# Side-chain changes in a minibinder against a PTS IIA component

The target is the IIA component of a lactose/cellobiose-specific phosphotransferase system (PTS) from Bacillota, and the binder is a 92-residue minibinder.

Target sequence: MDVYEISFELILHAGDAKSKCLMAIESAREEEFEESEQYMAEATESMKLAHKCQMDLIQSEAKGEKVEITVLLVHAQDHLAMALSALDHAKELIEMHKKFFELSNQVKQLIKN

Starting binder: SMSKLLAVIKKMGKNGKYQGFYDLVEILDRDAEEAERTGDEEALEEIEIIMRKLIQFLKKKIKEMPQREELLEDLREAAKEVGLEEVLDEPN

Here is the predicted structure of the unmutated complex.
């Protein structure tokens, strides 16, 4: 197993997942909720690919193949953790934007009186 | 200086892709500058190993992209900037 290759794959997929979460939040802020949902679906797919890379590492260790822990691999694990956090936070922030949009519409109706 | 490599990754990263590599290169560029300043040859050697592997990895990803011809030329200029142009001529 090439630890550099799997570290780069982790960075790629976890980084993509995080970026899609940020784009989903931005879309929700702009009240584009269908687009936001699409970005979250893409983030979830990227996260599945990142988890597959992580499972490959776990399976290698279970076979007794010692994986050298490099600074790059540790950095890649940070990306995985950040992507997981971004997914959780994006779900909450998108919900808050939806509630703010609804409240804003209710206020606009009251002011029209 | 890794500014051309950052530019390549930014072009690859349209639609939010490859941001993780942009972050990695920023860290490597900063660490290389510090290692040069302090004369830390072991750190520079380790950074070079990572950079060689990264350039090879990005080359493979660029070959899968529609704009591969332009991006490969840009990657070669980026590799030249860091003294690693020959990495792009190595077999996989």
């Amino acid at each position: 197993m090439d630890v550099y290759e799997i570290s780069f794959e982790l960075i790629l997929h976890a980084g993509d997942a995080k970026s899609k979460c940020l784009m989903a939040i931005e879309s929700a802020r702009e009240e584009e909720f269908e687009e936001s949902e699409q970005y979250m679906a893409e983030a979830t797919e990227s996260m599945k690919l990142a988890h597959k890379c992580q499972m490959d590492l776990i399976q290698s260790e279970a076979k007794g193949e010692k994986v050298e822990i490099t600074v790059l691999l540790v950095h890649a694990q940070d990306h995985l953790a950040m992507a997981l956090s971004a997914l959780d936070h994006a779900k909450e922030l998108i919900e808050m934007h939806k509630k703010f949009f609804e409240l804003s519409n209710q206020v606009k109706q009251l002011i029209k009186n | 200086s890794m500014s051309k490599l950052l530019a390549v990754i930014k072009k690859m990263g349209k639609n939010g892709k490859y941001q993780g590599f942009y972050d990695l290169v920023e860290i490597l560029d900063r660490d290389a500058e510090e290692a040069e300043r302090t004369g830390d040859e072991e750190a520079l050697e380790e950074i070079e190993i990572i950079m060689r592997k990264l350039i090879q990895f990005l080359k493979k990803k660029i070959k899968e992209m529609p704009q591969r011809e332009e991006l490969l030329e840009d990657l070669r200029e980026a590799a030249k900037e860091v003294g690693l142009e020959e990495v792009l001529d190595e077999p996989n």

The site is mostly helical. Target residues Tyr4, Phe8, Ile11, Leu12 and Leu72 offer a hydrophobic surface, accompanied by acidic Asp2, Glu5, Glu9 and Asp16 and polar Ser19, His75 and His79. The binder meets the site with helices 2 and 3 and the loop before helix 2.

All structures and binding outcomes here are computed predictions, and none has been measured. Each design is made from, and compared with, the best one so far, called the parent. Changes always refer to binder residues.

## 1. Gly16Pro

Gly16Pro leaves predicted binding about the same. Proline keeps this loop position's backbone hydrogen bond to target Ser19, so the loop seems to tolerate its rigid ring. Binder Lys17 gains contact with target Leu12, and the backbone of binder Gly20 bonds to target His79, without evident benefit. The starting binder remains the parent.

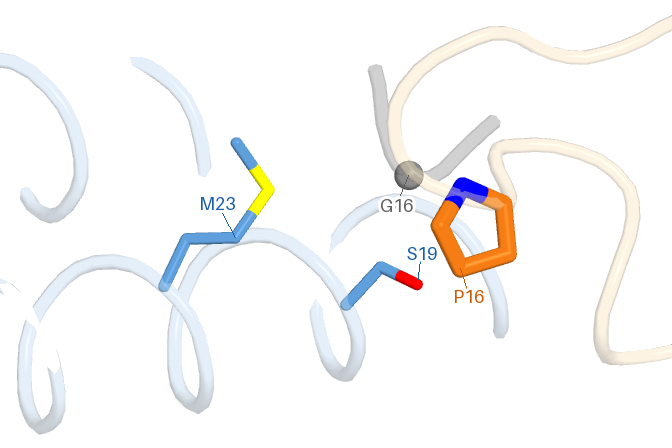
Gly16Pro near target Ser19 and Met23, with the old residue in gray, the new one in orange and the target's residues in blue. These views use one predicted model apiece and draw its polar contacts as dashes; the description keeps to bonds found in a majority of the models.

## 2. Leu24Gln

Leu24Gln is predicted to be roughly neutral and is not kept. On helix 2, leucine rests against target Leu72, while glutamine reaches both Leu72 and His75. Its methylene groups may preserve enough packing to make the polar amide acceptable.

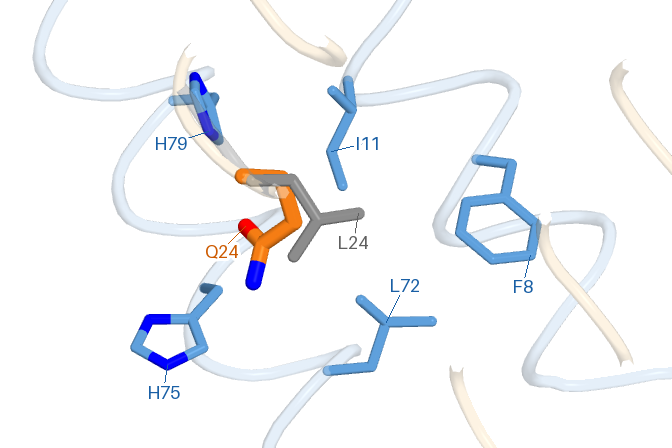
Leu24Gln among target Phe8, Ile11, Leu72, His75 and His79.

## 3. Phe21Tyr/Ile50Trp

Phe21Tyr/Ile50Trp is predicted to weaken binding. On helix 2, tyrosine retains phenylalanine's contacts with target Phe8, Ile11 and Leu12 and adds hydrogen bonds to the target backbone. On helix 3, tryptophan replaces isoleucine's marginal contacts with packing against target Tyr4, Val71 and Leu72, but binder Ile49 loses target Tyr4. The added bulk may disturb the fit, though neither change can be blamed alone.

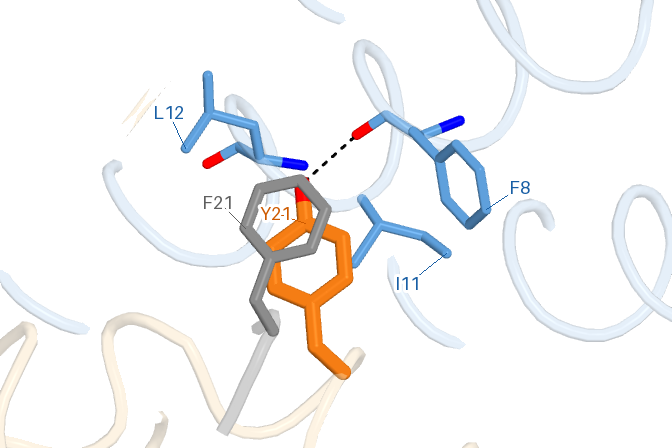
Phe21Tyr beside target Phe8, Ile11 and Leu12.

## 4. Gly16Leu/Lys53Ile

Gly16Leu/Lys53Ile brings a large predicted loss. In the parent, the Gly16 backbone bonds to target Ser19, and Lys53 on helix 3 lies against target Tyr4 and Phe8. The altered binder cannot be placed reliably on the target, so there are no new contacts from which to explain the loss.

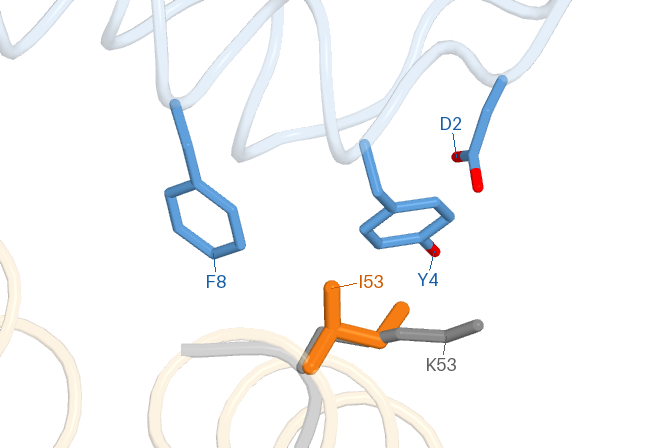
Lys53Ile with target Asp2, Tyr4 and Phe8.

## 5. Lys17Asp/Ile49Tyr

Lys17Asp/Ile49Tyr is predicted to destabilize the complex. Binder Lys17 on helix 2 only grazes target Asp16, but aspartate puts a negative charge close to that carboxylate, making repulsion a plausible cause. Tyrosine at binder position 49 contacts target Tyr4 as isoleucine does, although it too could contribute to the loss.

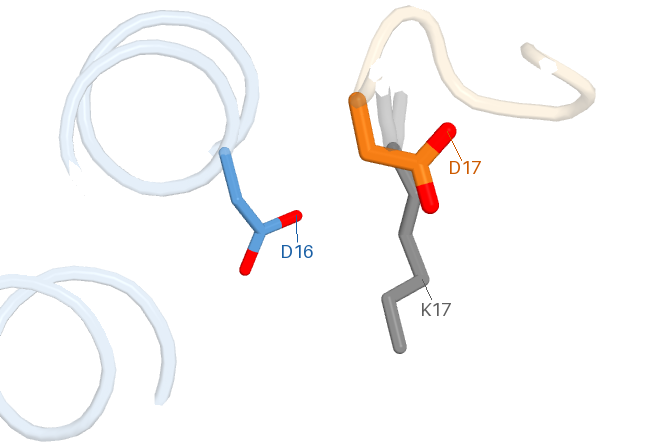
Lys17Asp next to target Asp16.

## 6. Lys17Val/Tyr18His

Lys17Val/Tyr18His gives a predicted loss. Valine gives up lysine's faint contact with target Asp16. Binder Tyr18, also on helix 2, packs against target Leu12, whereas histidine only brushes Leu12 and Asp16. The smaller, more polar ring probably covers the leucine less well, but the changes are not tested separately.

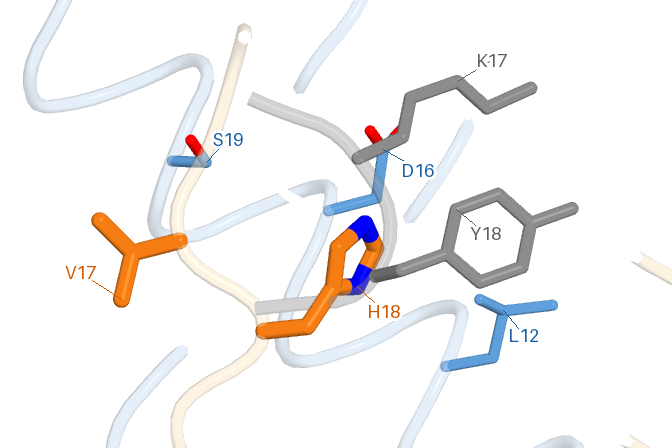
Lys17Val/Tyr18His with target Leu12, Asp16 and Ser19.

## 7. Ile9Leu/Lys53Arg

Ile9Leu/Lys53Arg is predicted to strengthen binding, and this design becomes the parent. Arginine preserves lysine's packing against target Tyr4 and Phe8 and adds a salt bridge to target Asp2. Binder position 9, on helix 1, has no lasting target contact with either side chain. The salt bridge is the visible difference, but leucine could also act through the binder's own fold.

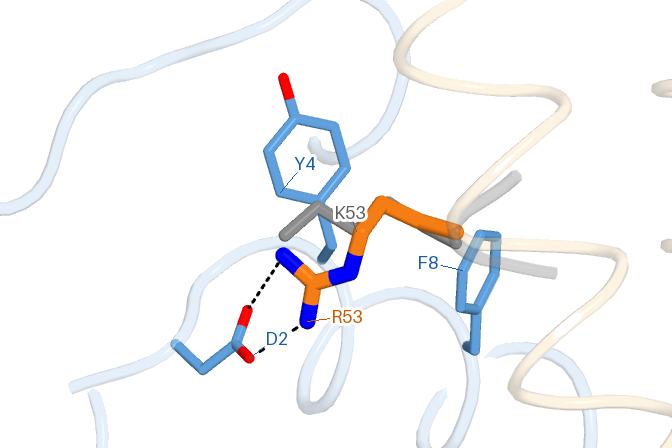
Lys53Arg alongside target Asp2, Tyr4 and Phe8.

## 8. Asp23Gln

With Asp23Gln, predicted binding is essentially unchanged. Aspartate on helix 2 sits at the limit of contact with target His75 and His79, and the longer, neutral glutamine settles against His75. That closer contact brings no clear advantage, so the parent keeps Asp23.

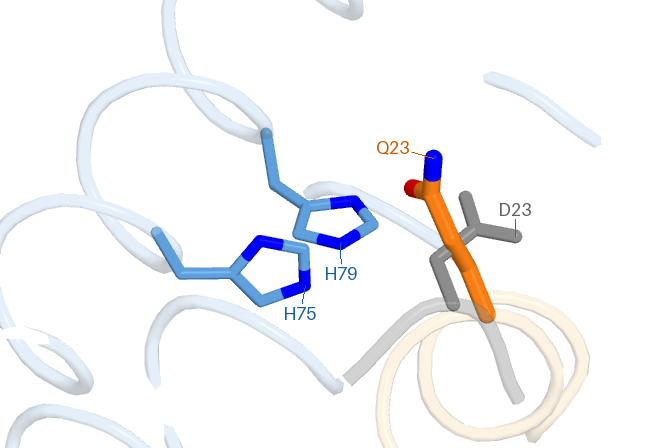
Asp23Gln near target His75 and His79.

## 9. Ile27Lys/Arg53Lys

Ile27Lys/Arg53Lys yields a predicted gain. Restoring lysine at binder position 53 removes the salt bridge to target Asp2 while retaining the aromatic contacts. Position 27 on helix 2 only skims target His75 before and after. Elsewhere, binder Asn15 gains target Lys20, and binder Leu24 loses target His75.

These contacts do not readily explain the gain, although lysine may suit a peripheral position better than isoleucine. The new parent carries Ile9Leu/Ile27Lys.

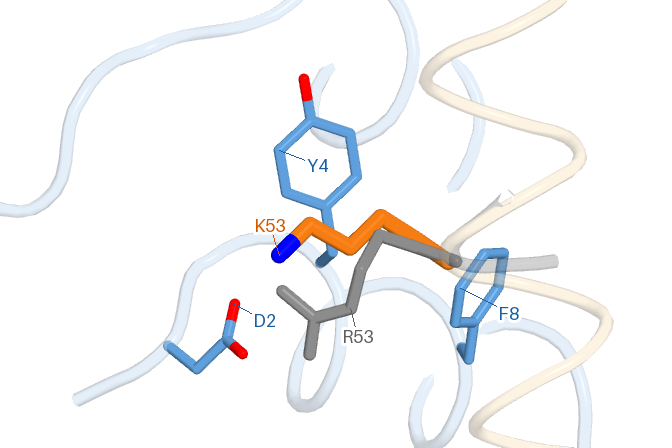
Arg53Lys with target Asp2, Tyr4 and Phe8.

## 10. Phe21Tyr/Leu24Ile

Phe21Tyr/Leu24Ile is predicted to weaken binding greatly. Tyrosine keeps the ring's hydrophobic contacts and bonds to the backbone of target Phe8. Isoleucine shifts binder position 24 from target Leu72 to Ile11 and His75. Both designs containing Tyr21 lose ground, suggesting that burying its hydroxyl costs more than hydrogen bonding repays, but each includes another change.

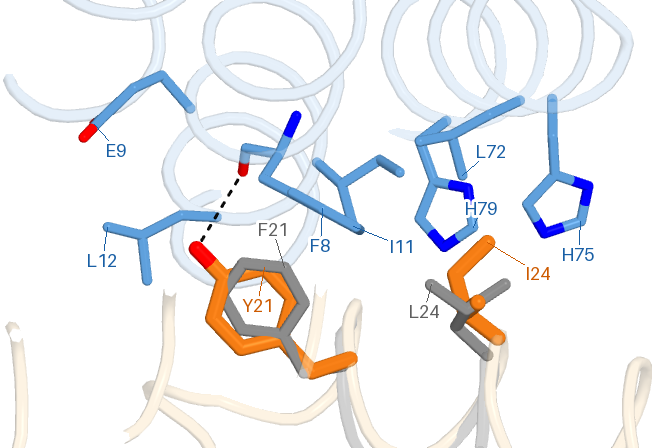
Phe21Tyr/Leu24Ile among target Phe8, Ile11, Leu12, Leu72 and His75.

## 11. Gly39Ser/Lys60Arg

Gly39Ser/Lys60Arg makes little predicted difference, and the parent stands. Binder position 39 lies in a loop and has no persistent target contact either way. On helix 3, arginine reproduces lysine's salt bridge to target Glu5, so either positive side chain appears to serve.

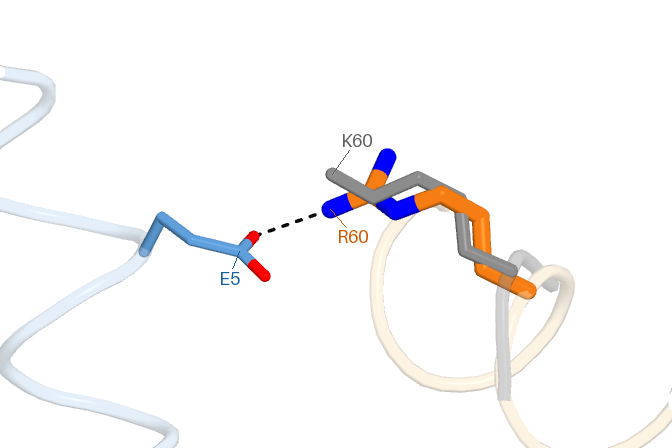
Lys60Arg beside target Glu5.

## 12. Lys17Leu

For Lys17Leu, the result is a predicted loss. In this parent, Lys17 lies against target Asp16. Leucine keeps that contact and adds target Leu12, while binder Asn15 loses target Lys20. The extra hydrophobic contact may not compensate for removing a positive charge near Asp16, a reading that also fits the designs with aspartate and valine here.

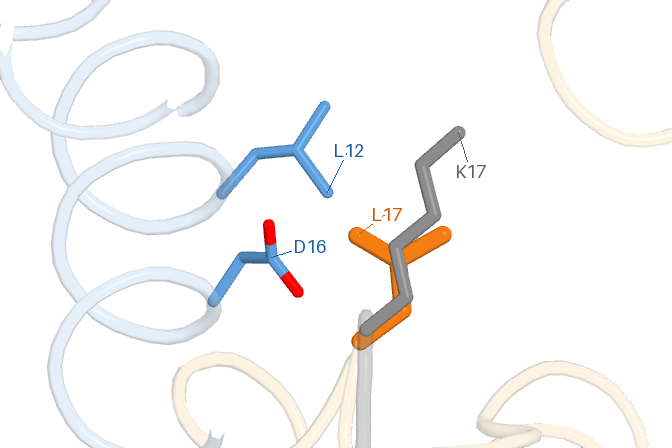
Lys17Leu near target Leu12 and Asp16.

## 13. Gly20Thr

Gly20Thr is predicted to destabilize the complex. Glycine on helix 2 lightly touches target Ile11, Gly15 and His79, and threonine presses against His79. On helix 3, binder Lys53 gains a salt bridge to target Asp2 but loses Phe8, and binder Phe57 loses target Glu5. Such distant effects suggest that a side chain here shifts how the whole binder sits.

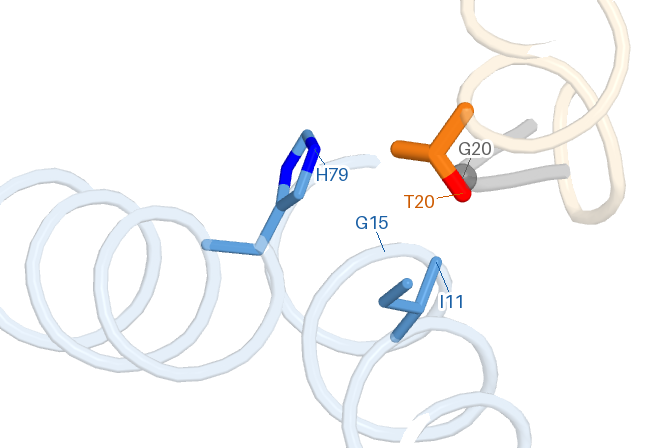
Gly20Thr with target Ile11, Gly15 and His79.

## 14. Lys53Tyr

Lys53Tyr produces a predicted loss. Both side chains lie against target Tyr4 and Phe8, so the contacts alone give no explanation. Lysine may fit better because it combines a flexible hydrocarbon stem for those rings with a positive tip near target Asp2.

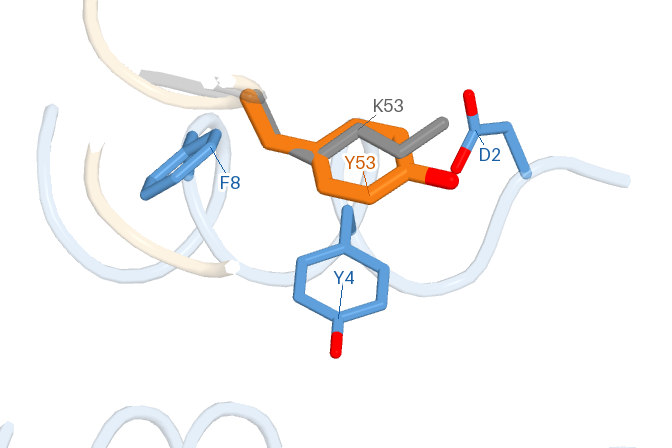
Lys53Tyr beside target Asp2, Tyr4 and Phe8.

## 15. Phe21Leu

Phe21Leu is predicted to stabilize the complex and is carried into the parent. Leucine meets the same target residues as phenylalanine: Phe8, Ile11 and Leu12. In addition, binder Ile50 now packs against target Phe8, and binder Lys53 forms a salt bridge with target Asp2. The smaller hydrophobic side chain may let helix 3 settle closer to the target.

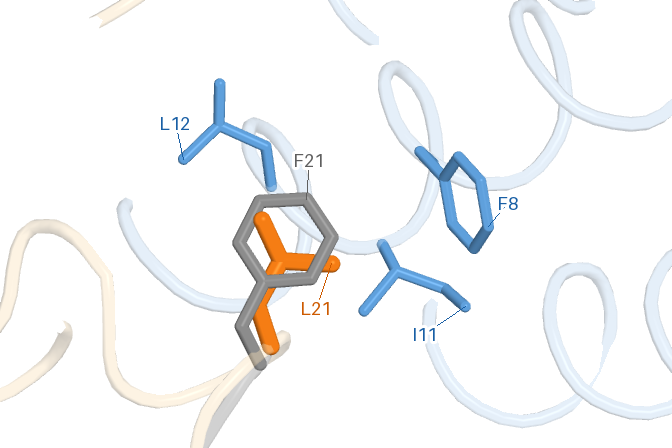
Phe21Leu among target Phe8, Ile11 and Leu12.

## 16. Asn15Tyr/Gly20Asn

Asn15Tyr/Gly20Asn is predicted to weaken binding. In the binder loop, Asn15 contacts target Lys20 and Met23, whereas tyrosine merely grazes Ser19. The new Asn20 hydrogen-bonds to target His79 and the Ile11 backbone, but binder Leu21 loses target Phe8 and Leu12. The polar contacts seem to come at the expense of hydrophobic packing, though either change could be responsible.

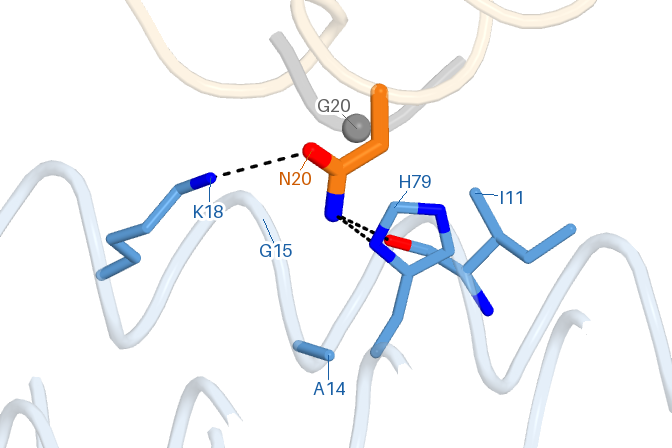
Gly20Asn with target Ile11, Ala14, Gly15, Lys18 and His79.

## 17. Ile50Gln/Leu54Arg

Ile50Gln/Leu54Arg leads to a large predicted loss. The parent's Ile50 packs against target Tyr4, Phe8 and Leu72, and glutamine holds none of these contacts. Arginine at binder position 54 still meets target Phe8, as leucine does, but brings a charge to a nonpolar surface. Together, the changes probably spoil the hydrophobic face of helix 3.

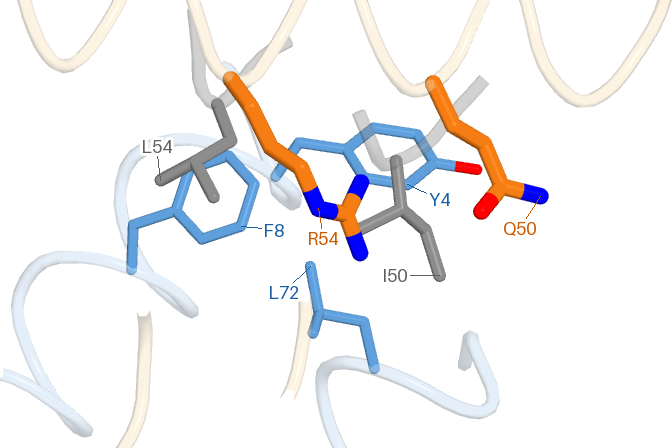
Ile50Gln/Leu54Arg near target Tyr4, Phe8 and Leu72.

## 18. Gly20Val/Ile49Trp

Gly20Val/Ile49Trp is predicted to destabilize the complex severely. Valine presses against target Ile11, Gly15 and His79, which glycine only brushes, and tryptophan retains isoleucine's contact with target Tyr4. Binder Leu21 again loses target Phe8 and Leu12. As with threonine and asparagine, a side chain at position 20 may act as a wedge, although tryptophan could add to the loss.

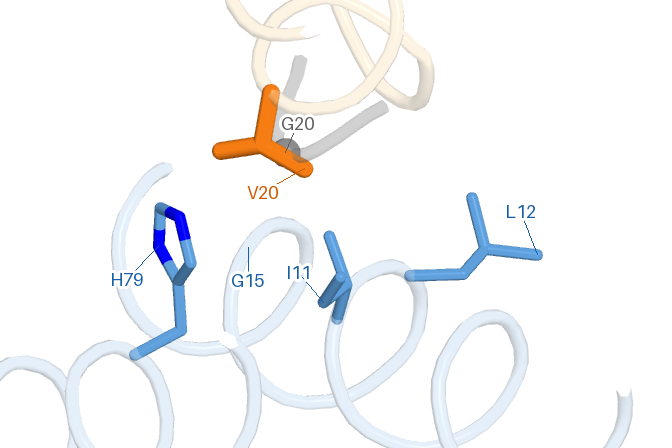
Gly20Val among target Ile11, Leu12, Gly15 and His79.

## The resulting binder

Design 15 is the best overall. It carries Ile9Leu/Phe21Leu/Ile27Lys and shows a large predicted gain over the starting binder, with a confidently modelled interface.

Final sequence: SMSKLLAVLKKMGKNGKYQGLYDLVEKLDRDAEEAERTGDEEALEEIEIIMRKLIQFLKKKIKEMPQREELLEDLREAAKEVGLEEVLDEPN

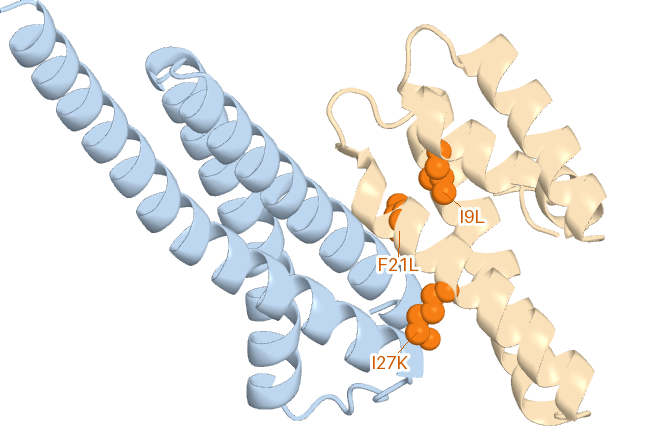
The final complex, with the target in pale blue, the binder in pale orange and the side chains that differ from the start as orange spheres.

## What this target wants from a binder

The predictions favor close hydrophobic cover of target Tyr4, Phe8, Ile11, Leu12 and Leu72. Binder Tyr18, Leu21 and Leu24 supply it from helix 2, and Ile49, Ile50, Leu54 and Phe57 from helix 3. Leucine is preferred to phenylalanine at position 21, glycine fares best at 20, and position 24 tolerates glutamine.

Around this core, they favor positive side chains facing the target's acids: binder Lys17 near target Asp16, Lys53 with Asp2, Lys60 or arginine with Glu5, and Lys61 with Glu9. The binder loop extends the interface, with Asn15 against target Lys20 and Met23 and the backbone of position 16 bonded to target Ser19.

The predictions argue against a side chain at binder position 20, removing the positive charge at 17, and tyrosine at 53. Paired changes also suggest avoiding tyrosine at 21, large aromatics at 49 or 50, and polar or charged residues at 50 and 54. Added contacts often accompany a predicted loss, so judge each change by its effect on the packing already in place.